The binder covered a mostly helical surface of a glycoside hydrolase family 108 protein from Burkholderia gladioli, where aliphatic and aromatic side chains lay among lysines and arginines. All structures and outcomes here were computed from predicted interfaces, not measured.

Target sequence: MNVTAKIDALIGREGGFSNDPNDRGNWYLGKLEGTMWGVTAAEARANGYLGAMKDMPRATAVAIYASRYWSRPKFDQIDAISTTLAEKLFDIGVNAGPATGVKFMQRALNVLNQGGKAFPDIAADGGIGPMTLAALQAFLQQRGGGWPSCSVRHDRRAAIGVLHRAGRAPSGERDVRVWLAT

Starting binder, 63 residues: MKSEAEKFYELLIEWLKEISSDSSEFKKNFNKINKQLFDVFFPNFTEEEKEEAAEKVKKFLKQ

Predicted structure:
Amino acid sequence: MNVTAKIDALIGREGGFSNDPNDRGNWYLGKLEGTMWGVTAAEARANGYLGAMKDMPRATAVAIYASRYWSRPKFDQIDAISTTLAEKLFDIGVNAGPATGVKFMQRALNVLNQGGKAFPDIAADGGIGPMTLAALQAFLQQRGGGWPSCSVRHDRRAAIGVLHRAGRAPSGERDVRVWLAT
Amino acid sequence: MKSEAEKFYELLIEWLKEISSDSSEFKKNFNKINKQLFDVFFPNFTEEEKEEAAEKVKKFLKQ
Repeated sequence: MNVTAKIDALIGREGGFSNDPNDRGNWYLGKLEGTMWGVTAAEARANGYLGAMKDMPRATAVAIYASRYWSRPKFDQIDAISTTLAEKLFDIGVNAGPATGVKFMQRALNVLNQGGKAFPDIAADGGIGPMTLAALQAFLQQRGGGWPSCSVRHDRRAAIGVLHRAGRAPSGERDVRVWLAT
Repeated sequence: MKSEAEKFYELLIEWLKEISSDSSEFKKNFNKINKQLFDVFFPNFTEEEKEEAAEKVKKFLKQ
């Protein structure tokens, strides 16, 4: 639902049909098929669209992106545990491939498992499976602070007031300007 | 010895170097994902703990 809206906006910025013969992405099985909504013919055919690329519906492209960047990587299963993490993994995935952010998450869980005492090390293979989900769930349950809480909601109101009164741009970016200056 | 936040930031820096082709891409990737990932794993850190970790990352990035 939220993912569908994000994908639709992304696809709108990709533009329409492209048929440049010098772009190898426009070729499929030796034919100049083109790209539509940022979806190559190879990807469209792999997802069952057999029509002319110029005629591919925007909704078909949305479904292809959702399959590739959300459901196939199993970010919907991460969403059931932490919506914030699932959205971040999705954002990384559309830019760098779905496995990229997952590998970081898996490595982070291994670093944060207290030498394996809180939960076992997992493979950092870039795939979401039962061991990765169990480790993430154990981590968030152990820390208690991995989820928004009722006290965080009340503090959110106060924090919002303070940040707005400070007159800064989005406070998170401003507060980490050390990070931005590098 | 190293705090969990320090270990996390070292991992983040190593990962960002792994996925970035040059320093410009590294800075772009760092800015885009660092804060949100840190807040997911350390939502209850004090501002002092965040500043301490940030200073160590800053020193690392200047190397």

The binder had three helices. The first lay along target Phe104, Arg107 and Ala108, the second ran past target Lys88 and Ile92, and the third reached target Trp179. Each mutant was built on the best design so far, called the reference, beginning with this sequence.

## Mutant 1: positions 7, 12 and 61

The predicted effect of changing lysine 7 to asparagine, leucine 12 to phenylalanine and leucine 61 to methionine was a large reduction in binding. The original residues had rested against target Val111, Phe104 and Thr182, respectively. The mutant could not be placed reliably on the target, so its contacts were unknown and no single mutation could be blamed.

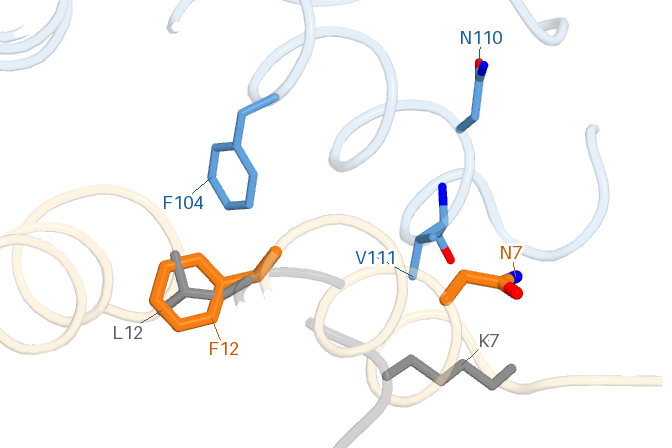
Leucine 12 to phenylalanine and lysine 7 to asparagine, overlaid on the earlier pose near target Phe104, Asn110 and Val111, with old side chains gray, new ones orange and target residues blue. The close-ups each come from a single predicted structure, whose polar contacts are dashed; only those that persist from model to model count as bonds in the text.

## Mutant 2: positions 8, 15 and 33

With phenylalanine 8 changed to tyrosine, tryptophan 15 to histidine and isoleucine 33 to phenylalanine, the binder was predicted to bind more readily. In helix 1, Tyr8 still lay against target Phe104 and Ala108. His15 kept the hydrogen bond to the target's Thr100 backbone and the packing on Phe104, traded target Ile92 for Lys103, and added a hydrogen bond to target Arg107. In helix 2, Phe33 lost the isoleucine's contact with target Ile92, which binder Gln36 picked up as the pose shifted.

Histidine can both donate and accept hydrogen bonds, which may suit this polar rim, though its contribution was not isolated. All three mutations entered the reference.

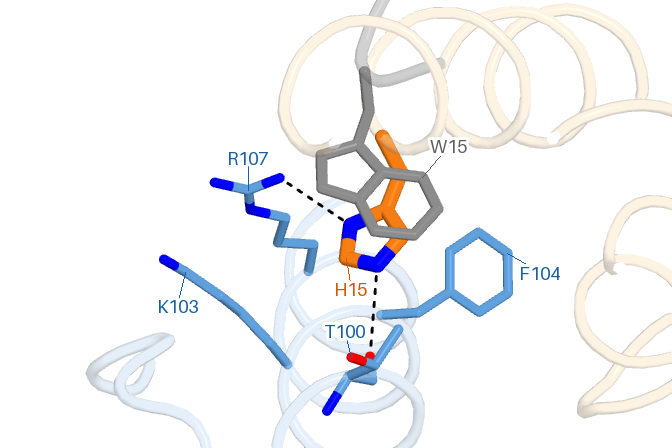
Tryptophan 15 to histidine, with target Thr100, Lys103, Phe104 and Arg107.

## Mutant 3: position 57

Valine 57 to isoleucine gave a looser predicted binder than the reference. The valine, in helix 3, had no stable target contact, and the isoleucine only grazed target Leu163. The pose shifted and binder Ile19 met target Thr100, but these additions did not explain the decline.

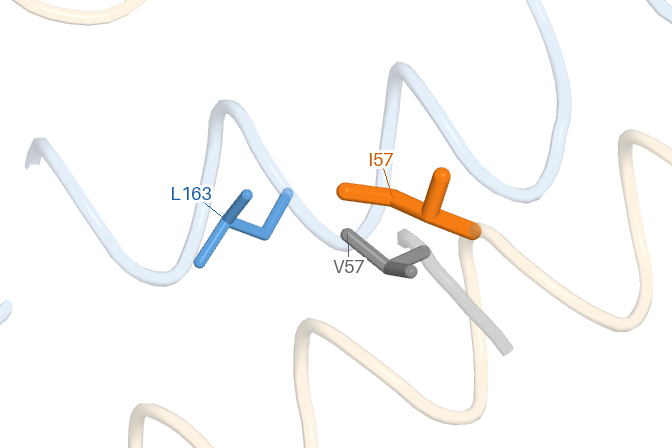
Valine 57 to isoleucine, with target Leu163.

## Mutant 4: positions 15, 23 and 43

Histidine 15 to tryptophan, serine 23 to leucine and proline 43 to glutamine were together strongly unfavorable for predicted binding. Trp15 regained target Ile92 but lacked the hydrogen bond to target Arg107. Positions 23 and 43 lost faint contacts with target Glu173 and Trp147, and binder Phe41 left target Leu109. The result was consistent with a preference for histidine at 15, although removing a loop proline could also have mattered.

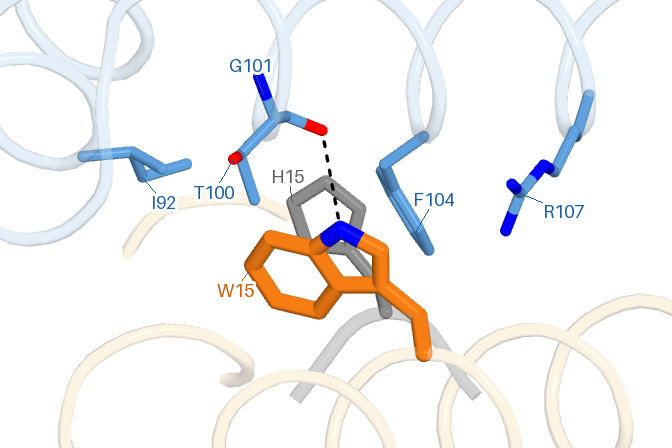
Histidine 15 to tryptophan, with target Ile92, Thr100, Phe104 and Arg107.

## Mutant 5: position 42

The phenylalanine 42 to tyrosine mutant behaved in the prediction as a severely compromised binder. Neither ring at this loop position held a stable target contact, but neighboring Phe41 lost target Met105 and Leu109. The added hydroxyl may have acted indirectly, moving Phe41 within its nonpolar patch.

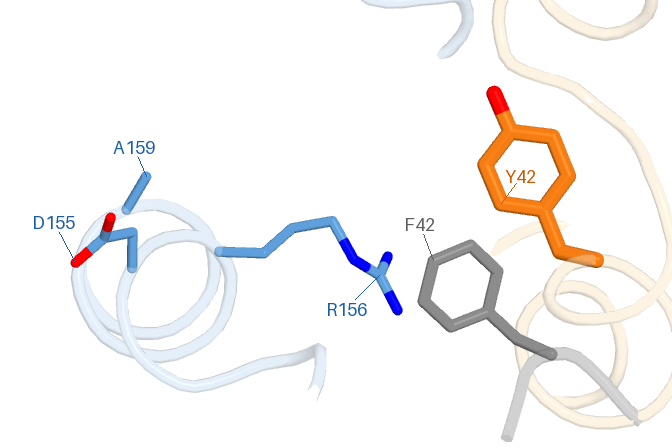
Phenylalanine 42 to tyrosine, with target Asp155, Arg156 and Ala159.

## Mutant 6: position 38

The computed effect of phenylalanine 38 to histidine was a steep drop in binding. This helix 2 position had no lasting target contact in either form, and binder Phe33 even gained target Thr100, so the contacts offered no explanation. A more polar ring might have disturbed the binder's own packing.

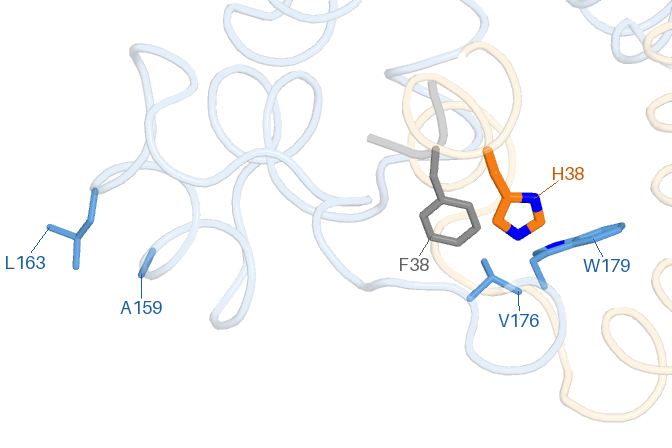
Phenylalanine 38 to histidine, with target Ala159, Leu163, Val176 and Trp179.

## Mutant 7: positions 11, 26 and 58

After leucine 11 was changed to phenylalanine, phenylalanine 26 to isoleucine and lysine 58 to glycine, the binder was expected to bind far less readily. Leu11 had lain against target Phe104, Arg107 and Ala108, and Phe26 against target Trp179, while Lys58 had no regular partner. No trustworthy pose emerged. Crowding at 11, a lost ring at 26 and a helix-weakening glycine were all possible causes.

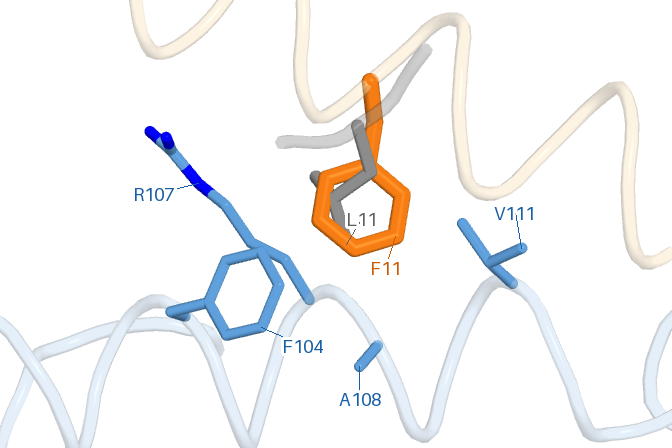
Leucine 11 to phenylalanine, overlaid on the earlier pose near target Phe104, Arg107, Ala108 and Val111.

## Mutant 8: position 32

Lysine 32 to leucine produced a tighter predicted binder than the reference. The lysine, in helix 2, had only brushed target Asn95, whereas the leucine packed against both Asn95 and Ile92. The pose adjusted, bringing binder Phe33 onto target Thr100. A branched nonpolar side chain probably covered the target's isoleucine better than a flexible, charged one. This mutation, made alone, was carried forward.

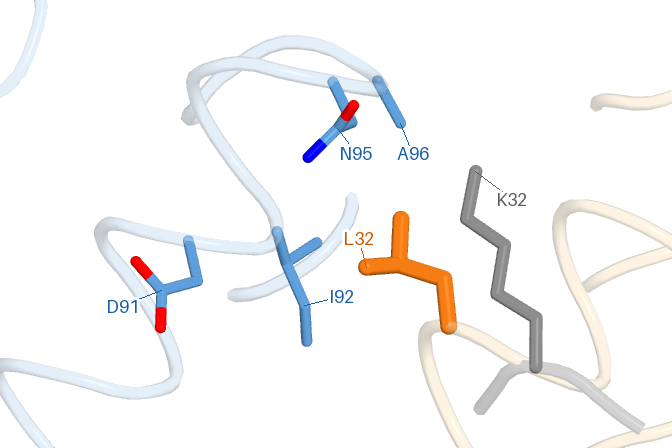
Lysine 32 to leucine, with target Asp91, Ile92, Asn95 and Ala96.

## Mutant 9: positions 10, 54 and 57

Glutamate 10 to tyrosine, alanine 54 to glycine and valine 57 to phenylalanine had an unfavorable effect on predicted binding. Neither new ring found a stable partner, and Gly54 lost the alanine's light touch on target Arg165. Glycine may have loosened helix 3. Both mutants that enlarged Val57 had fared worse, though here the cause could not be separated.

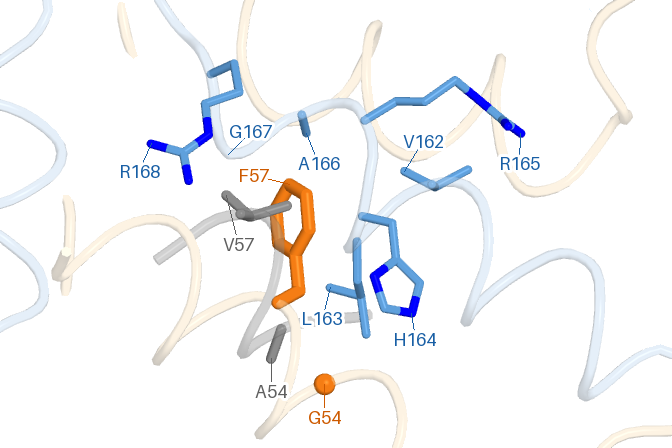
Valine 57 to phenylalanine and alanine 54 to glycine, with target residues Val162 through Arg168.

## Mutant 10: position 37

The leucine 37 to phenylalanine mutant was modelled as roughly equivalent to the reference. The ring kept this helix 2 position's contacts with target Ile92 and Phe104 and also reached target Leu89. The site apparently accommodated either nonpolar side chain without rewarding extra bulk, and leucine stayed.

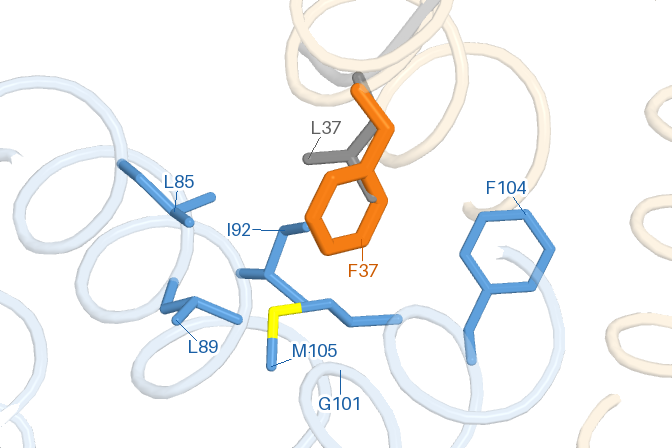
Leucine 37 to phenylalanine, with target Leu89, Ile92 and Phe104.

## Mutant 11: positions 23, 41 and 51

The modelled effect of serine 23 to glutamate, phenylalanine 41 to isoleucine and glutamate 51 to aspartate was a reduction in binding. Phe41, at the end of helix 2, had spanned target Met105, Ala108, Leu109, Leu112 and Phe139. Ile41 kept only Phe139 and picked up target Leu85. Positions 23 and 51 had no stable contacts before or after, so an underfilled patch at 41 was the likeliest cause. New contacts elsewhere with target Trp179 and Leu180 did not compensate.

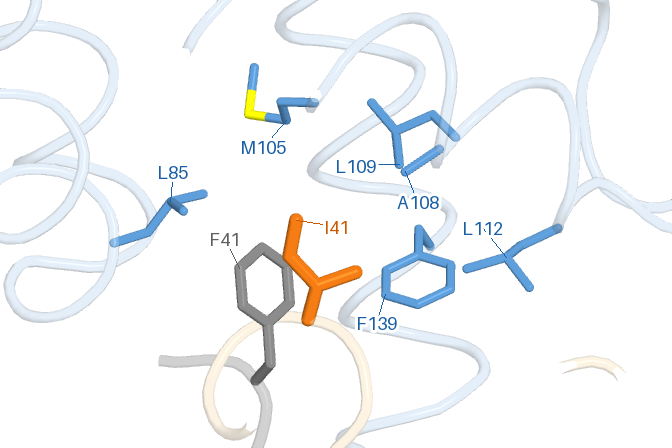
Phenylalanine 41 to isoleucine, with target Leu85, Met105, Ala108, Leu109, Leu112 and Phe139.

## Mutant 12: position 10

With glutamate 10 changed to threonine, the binder was predicted to bind much as before. Neither side chain at this helix 1 position engaged the target, which fitted the indifference to losing the charge. Glutamate was retained.

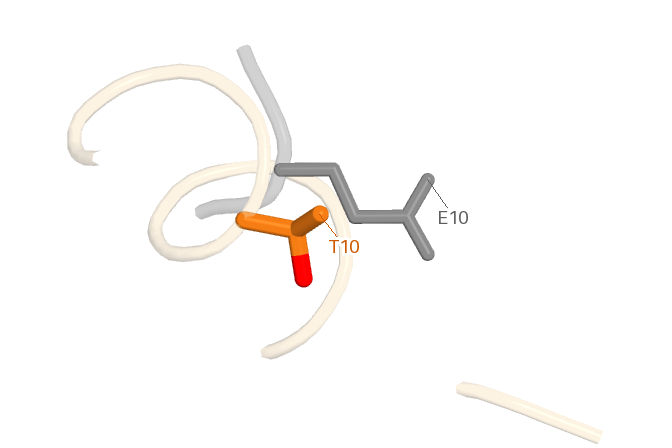
Glutamate 10 to threonine, with no target residue near enough to draw.

## Mutant 13: positions 7, 27 and 54

Lysine 7 to phenylalanine, lysine 27 to aspartate and alanine 54 to aspartate gave a predicted binder about as tight as the reference. Phe7 only skimmed target Val111, where the lysine had packed. Position 27 stayed out of steady contact, and Asp54 lost the marginal contact with target Arg165. These peripheral contacts seemed to matter little, and the reference stood.

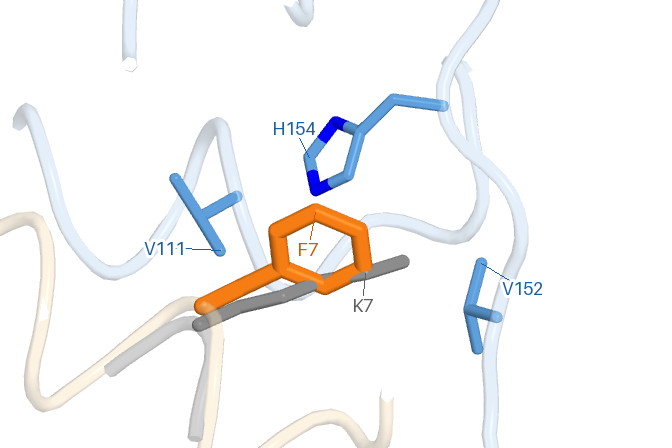
Lysine 7 to phenylalanine, with target Val111, Val152 and His154.

## Mutant 14: positions 17, 45 and 52

Lysine 17 to tryptophan, phenylalanine 45 to methionine and glutamate 52 to asparagine had essentially no effect on computed binding. None of the original residues had a stable target contact. Trp17, in helix 1, spread over target Ala169, Pro170, Glu173 and Val176, while the other two remained unengaged. The new patch either added little or was offset by the accompanying mutations, and none was kept.

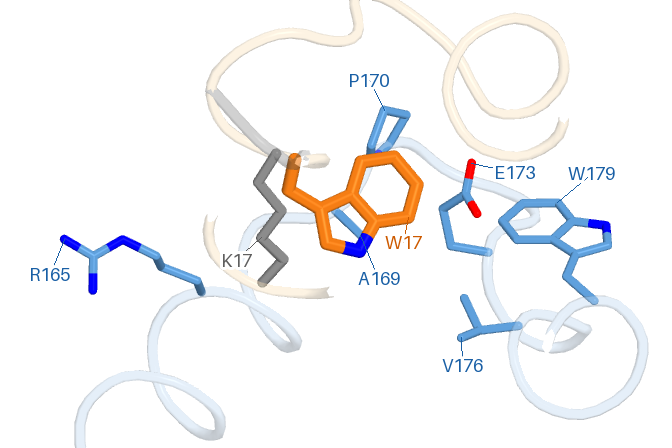
Lysine 17 to tryptophan, with target Ala169, Pro170, Glu173 and Val176.

## Mutant 15: positions 11, 29 and 35

The mutant combining leucine 11 to alanine, asparagine 29 to leucine and lysine 35 to glutamate behaved in the prediction as an improved binder. Ala11 gave up the leucine's packing on target Phe104, Arg107 and Ala108, merely grazing Phe104 and Val111. Positions 29 and 35 remained in faint contact with target Ala96 and Lys88, respectively.

The binder took a different pose, and these contacts alone did not explain the gain. A smaller residue at 11 may have let the helices reseat, and glutamate may have suited target Lys88 better than another positive charge. All three mutations joined the reference.

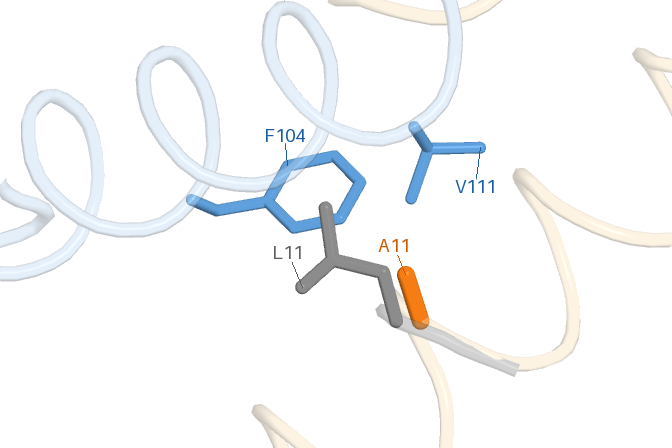
Leucine 11 to alanine, with target Phe104 and Val111.

## Mutant 16: positions 7, 36 and 61

The predicted effect of lysine 7 to arginine, glutamine 36 to phenylalanine and leucine 61 to glutamine was weaker binding. Arg7 firmed up a light contact with target Val111 and hydrogen-bonded to its backbone. Phe36 kept target Lys88 and Ile92, adding target Asp91 and a hydrogen bond from its own backbone to Lys88. However, Gln61 lost a slight contact with target Leu180, and binder Val40 left target Lys88. A ring beside charged residues may have been a poor trade, but the cause remained unresolved.

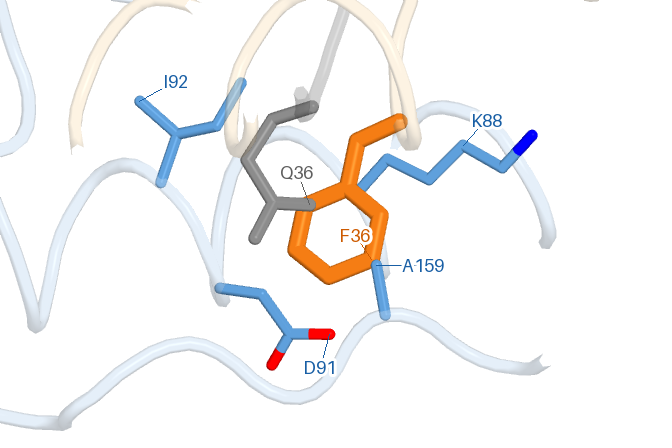
Glutamine 36 to phenylalanine, with target Lys88, Asp91 and Ile92.

## What the predictions favored

Mutant 15 was the best design overall, with a confidently modelled interface and much stronger predicted binding than the start. It carried Tyr8, Ala11, His15, Leu29, Leu32, Phe33 and Glu35.

Final sequence: MKSEAEKYYEALIEHLKEISSDSSEFKKLFNLFNEQLFDVFFPNFTEEEKEEAAEKVKKFLKQ

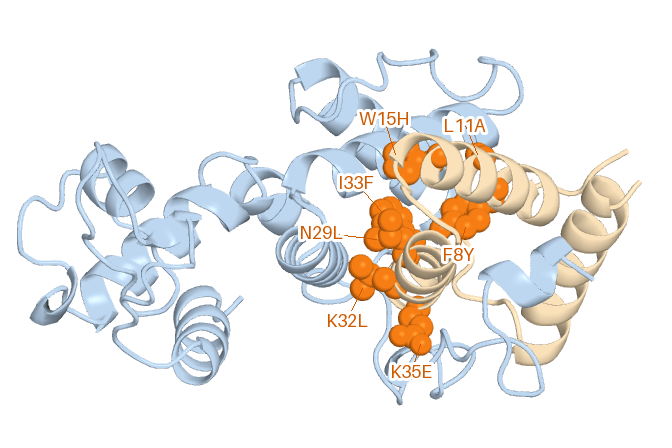
The final complex, with the target pale blue, the binder pale orange and side chains that differ from the start as orange spheres.

The predictions favored a nonpolar center, with binder Tyr8, Leu12, Phe33 and Leu37 around target Phe104, leucine at 32 against target Ile92, and phenylalanine at 41 across the patch from target Met105 to Phe139. At the rim they favored polar partners: binder His15 hydrogen-bonded to target Thr100 and Arg107, while binder Glu18 and Glu4 formed salt bridges with target Arg107 and Arg143, respectively. Binder Phe26, Phe30 and Lys58 covered target Val176 and Trp179. Support for a small residue at 11 and an acidic one at 35 came only from a combined mutant.

The predictions argued against making Phe38 or Phe42 more polar, enlarging Val57 and, less certainly, shrinking Phe41 or placing glycine in helix 3. Extra contacts from bulkier residues at 17, 36 or 37 brought no predicted gain in the mutants tested.